The binder covers a patch on 7,8-dihydroneopterin aldolase, from Alphaproteobacteria, where a strand exposes both leucine side chains and backbone groups. Around it lie a proline-containing stretch, a loop bearing a histidine, and a helix with charged residues.

The target sequence is: MAITRIFIRNLELLARIGIHGHEQGMPQPVRINVDLEAEASPRQDSVEEVVDYETIANGIRDIIADGHINLAETLAERIAAKCLADARVSKARIRVEKLHALQGAEAAGVEIERP

The starting design, a 94-residue minibinder, is: EEEEFDIRDNPREFAYALYEAGEEFGIDDDRFFQYLFRHGRRNGGRLSLDTLKDAYEEFAARYDSDYRDDADRAIRFLEAFFERLMENRRRRRQ

Modelled complex:
């Protein structure tokens, strides 16, 4: 069975994320990377035949817009769950970076792979 | 004569200034904030007060009549936001 890798690279958004009191309600810059493995069977040149990265990006925006998230891990888990809800997706690797969140570092964050 | 802020170098300062100015003027709209952040990325990461005002006019025309009805407050918000950005940049340069 053929496997297609679908990805979103360096999606940058403002997210209300963090556990510190000064972070509550405050948007912060995050960078998100998604790498999926999916069963590919493109018998037709049609978006319905493939996992649509534009739909995935909109799902990420919806997750972020739904409210404050305390942990980068929680955001990554929710993105992975959204991606895996498509039965064609067999693996999702999600990286969430909080940009300039740690003094002296460009970013700090997490990367998960599911299942 | 037109001062510019580089989002790509200072995305956290962008977010801070945006939040603080929003609190001052009672503006807390994620769609508008994301639009401003995305607009700067389209322009190579460079923002000026004029480009922010242009982005507001585009946003108000497309998405939210509430901003059309309170244009004065929105413009003052953008001015305060940009002033905070440039204040933070000057302090970092020392």
């Amino acid at each position: 069975m053929a496997i297609t890798r679908i990805f979103i690279r360096n999606l940058e958004l403002l997210a209300r994320i963090g556990i510190h009191g000064h972070e509550q309600g405050m948007p912060q810059p995050v960078r998100i990377n998604v790498d999926l493995e999916a069963e590919a069977s493109p018998r037709q040149d049609s978006v319905e035949e493939v996992v649509d990265y534009e739909t995935i990006a909109n799902g990420i925006r919806d997750i972020i817009a739904d409210g404050h998230i305390n942990l980068a891990e929680t955001l990554a888990e929710r993105i992975a769950a959204k991606c895996l809800a498509d039965a064609r997706v067999s693996k999702a690797r999600i990286r969430v970076e909080k940009l300039h969140a740690l003094q002296g570092a460009e970013a700090a964050g997490v990367e998960i792979e599911r299942p | 004569e037109e001062e510019e802020f580089d989002i790509r170098d200072n995305p956290r300062e962008f977010a801070y200034a945006l939040y603080e100015a929003g609190e001052e003027f009672g503006i807390d709209d994620d769609r508008f904030f994301q639009y401003l952040f995305r607009h700067g990325r389209r322009n190579g990461g460079r923002l000026s007060l004029d480009t922010l005002k242009d982005a507001y006019e585009e946003f108000a025309a497309r998405y939210d009549s509430d901003y059309r009805d309170d244009a004065d407050r929105a413009i003052r918000f953008l001015e305060a936001f940009f002033e905070r950005l440039m204040e933070n940049r000057r302090r970092r340069r020392q």

All structures and outcomes here come from computation, with nothing measured by experiment. Each mutant is compared with the parent sequence, meaning the best design so far. Substitutions are always in the binder, and target residues are marked as such.

## Mutant 1: positions 15 and 33

Should alanine 15 change to leucine and phenylalanine 33 to methionine, recognition of the target is predicted to deteriorate sharply. Ala15, in the first helix, grazes target Leu14 and Pro27 through Pro29, while Phe33, in the second, brushes target Leu14 and Arg16. The mutant cannot be placed reliably on the target. Leucine may be too bulky here, but either substitution could be responsible.

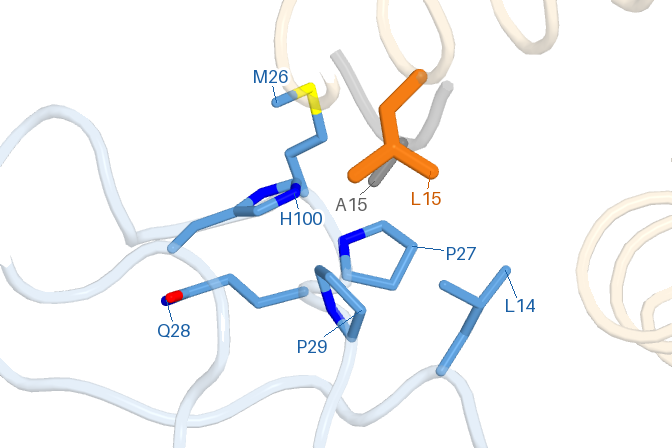
Alanine 15 to leucine near target Leu14, Pro27, Gln28 and Pro29, with the old side chain gray, the new one orange and target residues blue. Throughout, dashed lines are the polar contacts of just the one model drawn; the description keeps to bonds found in a majority of the models.

## Mutant 2: positions 9 and 11

Aspartate 9 to glutamine with proline 11 to aspartate: a probable impairment in predicted binding. Loop position 9 loses its faint contact with target His100. Asp11 hydrogen bonds to that histidine but gives up the proline's packing against target Leu99. Elsewhere, Arg12 loses its hydrogen bond to target Gln28, and Asp30 its salt bridge to target Arg16. A compact nonpolar ring may suit position 11 better than a charge.

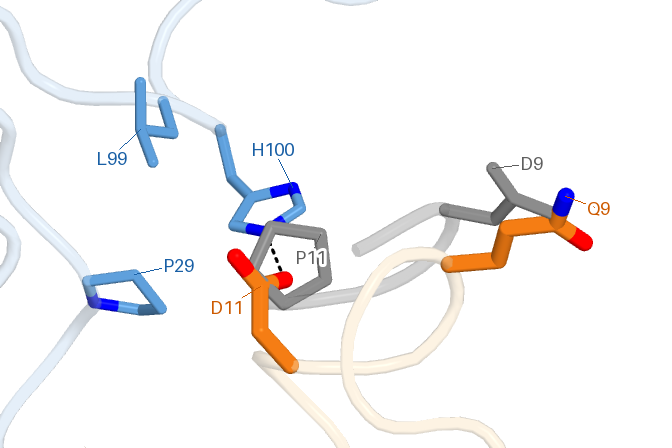
Proline 11 to aspartate and aspartate 9 to glutamine, with target Pro29, Leu99 and His100.

## Mutant 3: positions 33 and 37

For the binder carrying phenylalanine 33 to asparagine and phenylalanine 37 to methionine, modelled association is strongly disfavored relative to the parent sequence. Phe37 originally lies across target Glu12, Leu13 and Leu14. With both rings gone, no dependable binding arrangement emerges, perhaps because the second helix loses much of its nonpolar face.

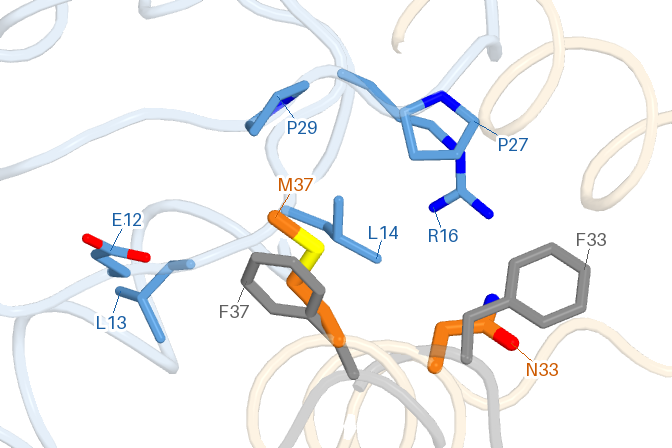
Phenylalanine 37 to methionine and phenylalanine 33 to asparagine, with target Glu12, Leu13, Leu14 and Arg16.

## Mutant 4: positions 12 and 34

Under arginine 12 to lysine and glutamine 34 to glutamate, the interface is expected to become much weaker. In the parent sequence, Arg12 hydrogen bonds to target Gln28 and the backbone of target Leu99 and His100, while Gln34 bonds to the backbone of target Leu14. The mutant has no trustworthy placement. Glutamate cannot donate a hydrogen bond as glutamine can, which is one possible cause.

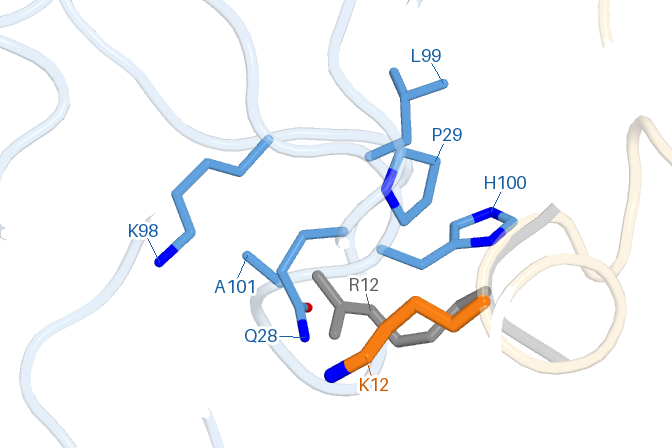
Arginine 12 to lysine, with target Gln28, Pro29, Leu99 and His100.

## Mutant 5: positions 19 and 34

The mutant with tyrosine 19 to histidine and glutamine 34 to leucine looks like a step backward in the prediction. His19 keeps target Met26 and Pro27 but no longer reaches target Gly25. Leu34 rests against the target strand, yet its side chain cannot hydrogen bond to it. The whole binder also shifts, making the cost hard to assign.

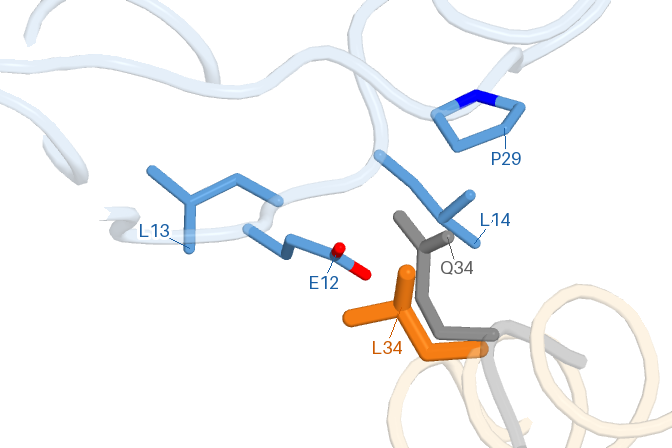
Glutamine 34 to leucine near target Glu12, Leu13 and Leu14, with the old binder laid onto the new pose.

## Mutant 6: position 34

The glutamine 34 to asparagine variant outperforms the parent sequence in predicted binding. The shorter amide keeps both the packing and the backbone hydrogen bond at target Leu14, and Asp30 now touches target Ala65. Making the same bond at shorter reach may let the second helix sit more snugly. Asn34 is carried forward.

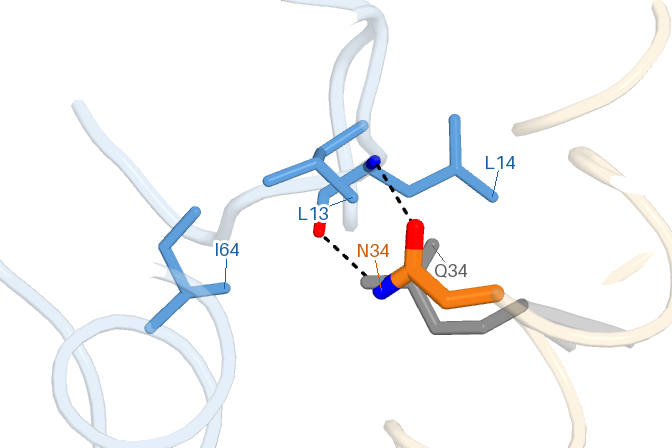
Glutamine 34 to asparagine, with target Leu13, Leu14 and Ile64.

## Mutant 7: positions 30 and 37

Should aspartate 30 change to isoleucine and phenylalanine 37 to tyrosine, recognition is predicted to improve. Ile30 gives up the salt bridge to target Arg16, but still leans on that residue and target Ala65, and adds target Leu14. Tyr37 covers the same strand residues as phenylalanine. Extra nonpolar packing plausibly outweighs the lost charge pair, though the two substitutions are not separated. Both join the parent sequence.

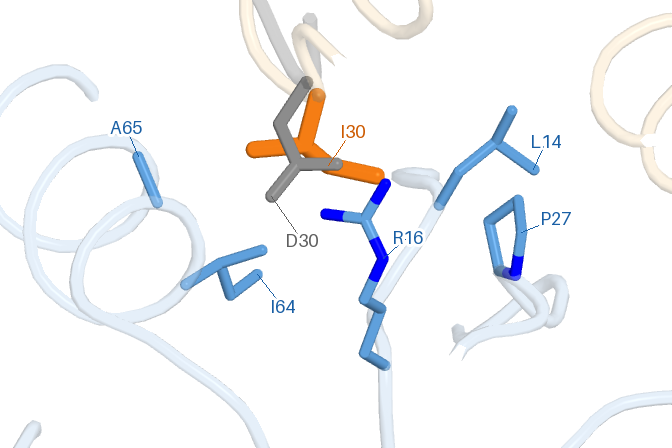
Aspartate 30 to isoleucine, with target Leu14, Arg16 and Ala65.

## Mutant 8: position 15

Alanine 15 to serine: a probable impairment of the modelled interface. Serine adds a hydrogen bond to the backbone of target Pro27, and Tyr37 gains one to target Glu12, while Arg12 loses its bond to target Gln28. A hydroxyl must shed water to enter an interface, and here the new bonds may not repay that cost.

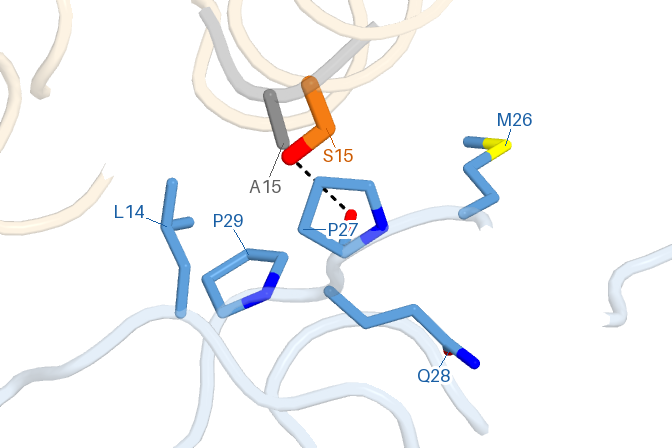
Alanine 15 to serine, with target Leu14, Pro27 and Gln28.

## Mutant 9: positions 14 and 33

With phenylalanine 14 to methionine and phenylalanine 33 to tryptophan, computed association is disfavored relative to the parent sequence. Phe14 rests against target Leu14, whereas methionine finds no lasting contact. Trp33 meets target Pro27, just as Phe33 now does. The lost leucine contact is a reasonable suspect, although tryptophan's bulk could also matter.

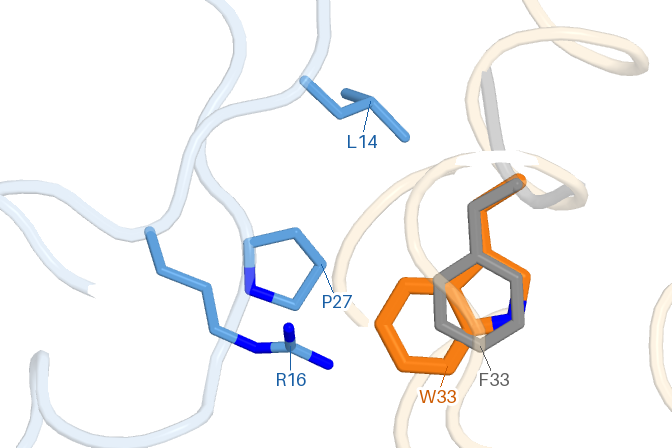
Phenylalanine 33 to tryptophan, with target Leu14, Arg16 and Pro27.

## Mutant 10: position 81

Under phenylalanine 81 to leucine, the interface is expected to become neither stronger nor weaker. This position lies in the fifth helix, where neither side chain keeps contact with the target. The parent sequence retains Phe81.

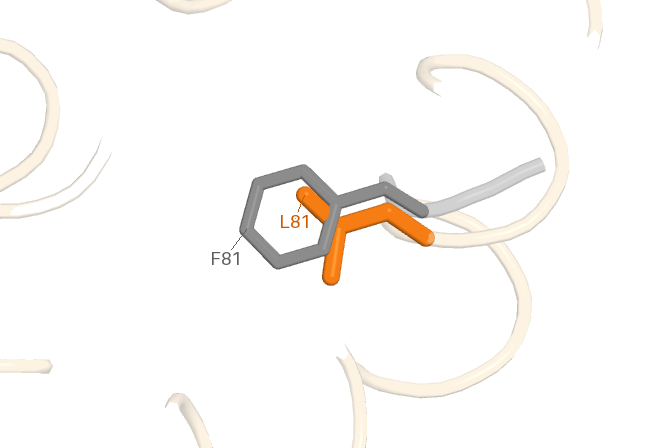
Phenylalanine 81 to leucine, with no target residue near enough to draw.

## Mutant 11: position 33

Honestly, the phenylalanine 33 to tyrosine mutant looks like a wash in the prediction. Either ring lies against target Pro27, and the added hydroxyl finds no hydrogen bond partner on the target. Phe33 stays.

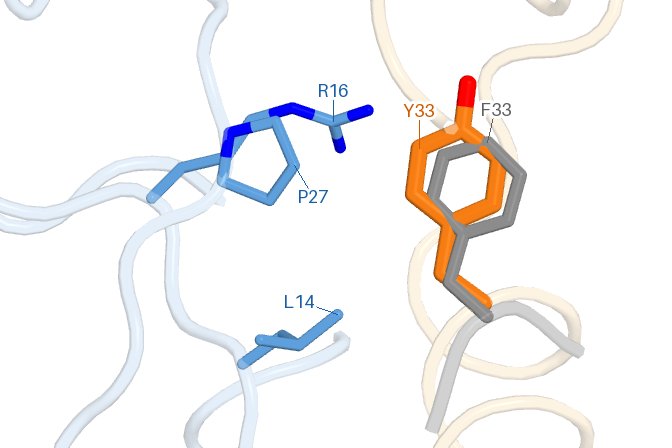
Phenylalanine 33 to tyrosine, with target Leu14, Arg16 and Pro27.

## Mutant 12: positions 11 and 37

The variant with proline 11 to glutamine and tyrosine 37 to tryptophan underperforms the parent sequence in modelled binding. Both new residues hydrogen bond to target Glu12. However, position 11 lets go of target His100, position 37 trades target Leu13 for Pro29, and Arg12 loses target Gln28 and Pro29. The new bonds apparently fail to make up for the disturbed fit.

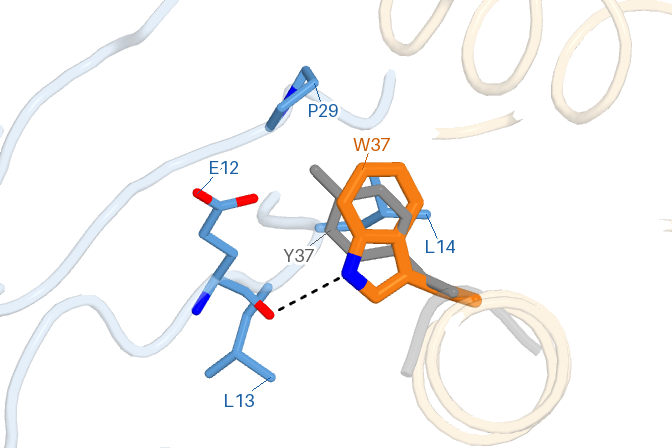
Tyrosine 37 to tryptophan, with target Glu12, Leu13, Leu14 and Pro29.

## Mutant 13: positions 28 and 34

Should aspartate 28 and asparagine 34 both change to arginine, predicted recognition deteriorates severely. Loop residue Asp28 only skims target Arg16, while Asn34 nestles against target Leu13 and Leu14 and bonds to the backbone there. No convincing complex emerges for the mutant. Arginine is probably too long for position 34, and both new charges may be repelled by the target's own arginines.

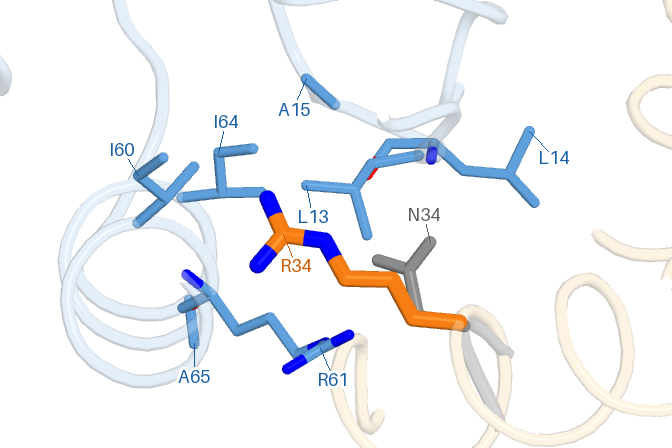
Asparagine 34 to arginine near target Leu13, Leu14, Arg61 and Ile64, with the mutant laid onto the earlier design's pose.

## Mutant 14: positions 19 and 37

Tyrosine 19 to leucine with tyrosine 37 to tryptophan: a large predicted impairment. Leu19 misses target Gly25, as histidine does, and Trp37 again leaves target Leu13, this time also losing target Glu12. Arg12 loses contacts with target Gln28, Pro29 and His100. Tyrosine's reach at position 19 seems useful, though it is never changed alone.

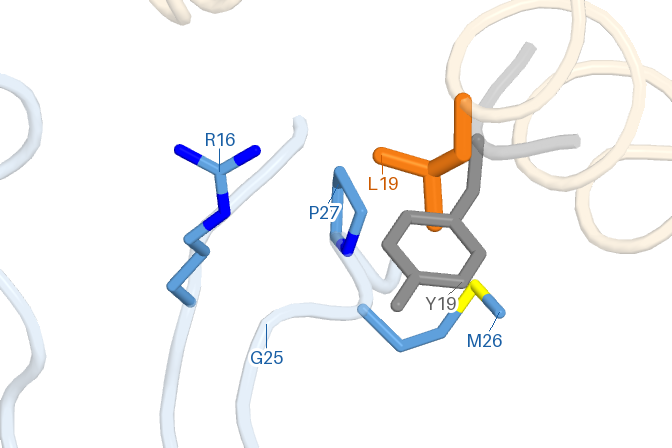
Tyrosine 19 to leucine, with target Gly25, Met26 and Pro27.

## Mutant 15: positions 31 and 37

For the binder carrying arginine 31 to leucine and tyrosine 37 to serine, computed association is heavily disfavored. Leu31 still touches target Ala65 but cannot keep arginine's salt bridge to target Asp62. Ser37 scarcely reaches target Glu12, abandoning the strand that tyrosine covers. Both losses probably contribute.

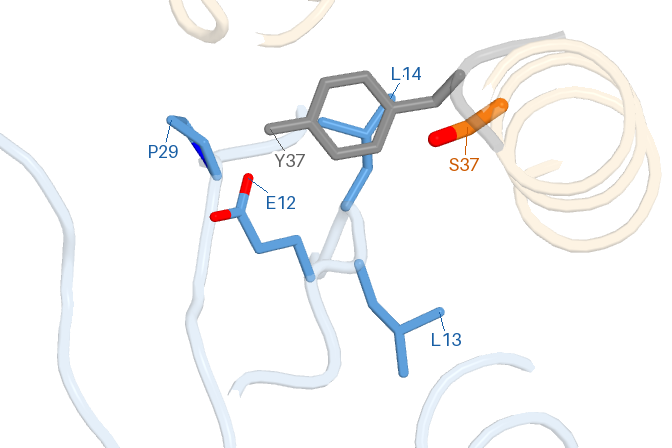
Tyrosine 37 to serine, with target Glu12, Leu13 and Leu14.

## Mutant 16: positions 38 and 41

Under arginine 38 to glutamine and arginine 41 to tyrosine, the interface is predicted to become stronger. Arg38, in the second helix, holds a positive charge close to target Arg61. Neutral glutamine instead hydrogen bonds to that arginine and to the backbone of target Glu12, while touching target Leu13. Tyr41 loses the salt bridge to target Glu12 but stays against it. Replacing repulsion with hydrogen bonds is a likely explanation, though the gain belongs to the pair. Both are carried forward.

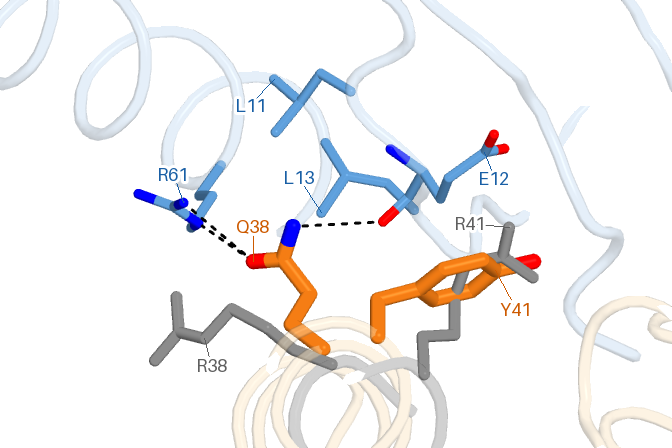
Arginine 38 to glutamine and arginine 41 to tyrosine, with target Glu12, Leu13 and Arg61.

## Mutant 17: positions 14 and 18

The mutant with phenylalanine 14 to tyrosine and leucine 18 to isoleucine looks like a wash when modelled. Position 14 still presents a ring to target Leu14, which position 18 only grazes either way. Ile30 and Phe33 lose some packing and Ile30 picks up target Ala15, with no evident net effect. Neither substitution is kept.

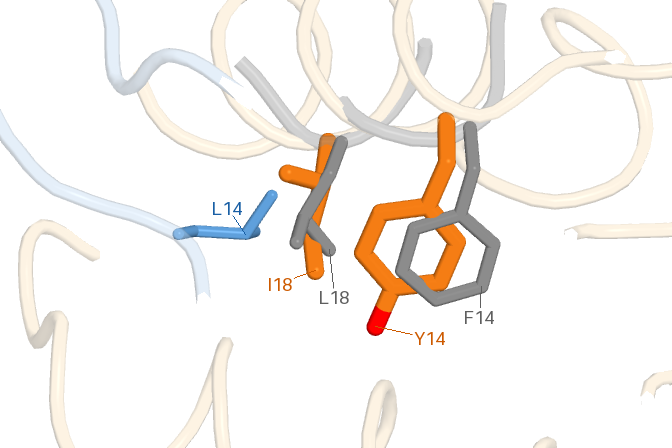
Phenylalanine 14 to tyrosine and leucine 18 to isoleucine, with target Leu14.

## Mutant 18: positions 12 and 18

With arginine 12 to serine and leucine 18 to valine, predicted binding parallels that of the parent sequence. Ser12 gives up target Gln28 and Pro29 but hydrogen bonds to target His100, and Val18 remains marginal to the interface. The new bond may compensate, or arginine's contacts may be worth little. The parent sequence stands.

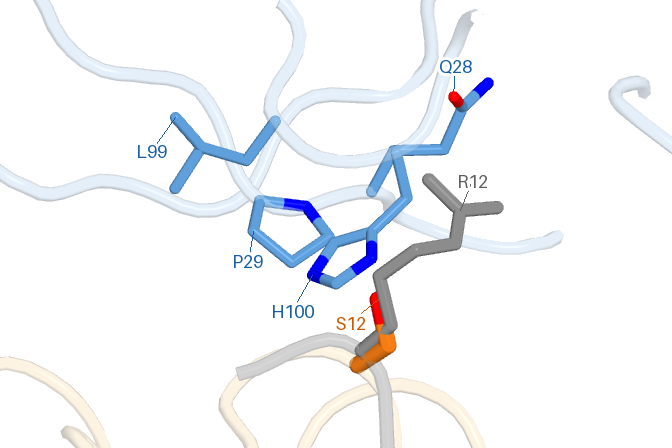
Arginine 12 to serine, with target Gln28, Pro29 and His100.

## Mutant 19: positions 12 and 31

Should arginine 12 change to alanine and arginine 31 to tyrosine, recognition is expected to continue essentially unaltered. Ala12 touches only target His100. Tyr31 replaces the salt bridge to target Asp62 with a hydrogen bond and rests against target Arg61 and Ala65. Unless tyrosine masks a loss, Arg12's bond to target Gln28 seems dispensable, so its disappearance in earlier mutants may be only a symptom of poor fit. Neither substitution is adopted.

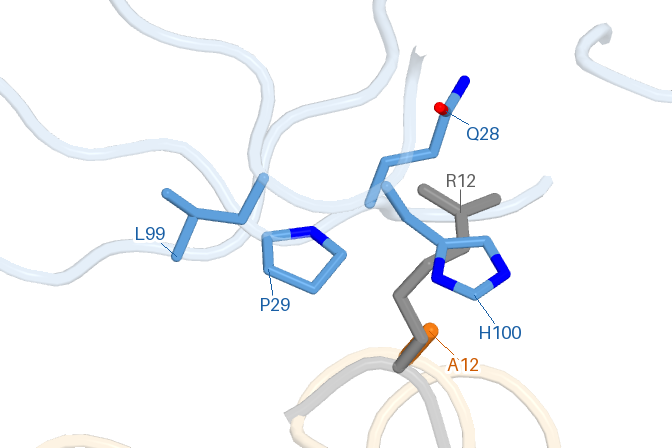
Arginine 12 to alanine, with target Gln28, Pro29 and His100.

## What this target wants

The best design is mutant 16, whose predicted binding is far better than the starting design's. It carries aspartate 30 to isoleucine, glutamine 34 to asparagine, phenylalanine 37 to tyrosine, arginine 38 to glutamine and arginine 41 to tyrosine, all in the second helix.

Its sequence is: EEEEFDIRDNPREFAYALYEAGEEFGIDDIRFFNYLYQHGYRNGGRLSLDTLKDAYEEFAARYDSDYRDDADRAIRFLEAFFERLMENRRRRRQ

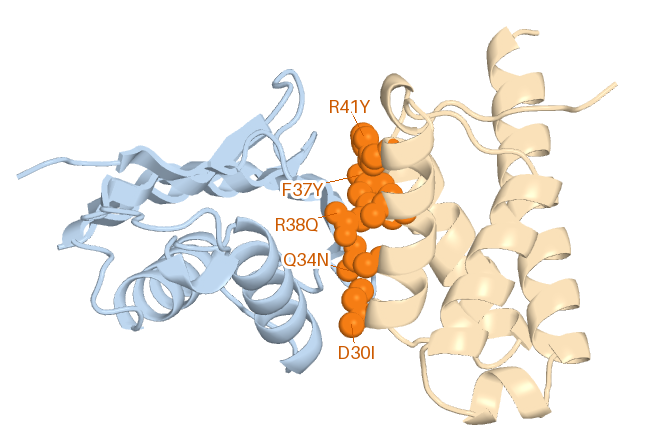
The final complex, with the target pale blue, the binder pale orange and side chains that differ from the start as orange spheres.

The predictions favor a second helix that follows the target strand from Glu12 to Leu14, with neutral amides at binder positions 34 and 38 bonding to its backbone. Around these, they favor a branched nonpolar residue at 30 and a phenylalanine-sized or tyrosine-sized ring at 33 and 37. Position 31 accepts arginine or tyrosine as a partner for target Asp62, and tyrosine serves at 41 without a salt bridge.

On the first helix, the predictions favor keeping proline at 11, a ring at 14 against target Leu14, a small nonpolar residue at 15, and tyrosine at 19 across target Gly25 to Pro27. Position 12 appears to tolerate small side chains in the final design.

Mostly on the evidence of paired substitutions, they disfavor positive charge at 38 beside target Arg61, a charged or purely nonpolar residue at 34, and an oversized or missing ring at 37. An extra hydrogen bond is no guarantee of better predicted binding, especially when it comes at the expense of packing.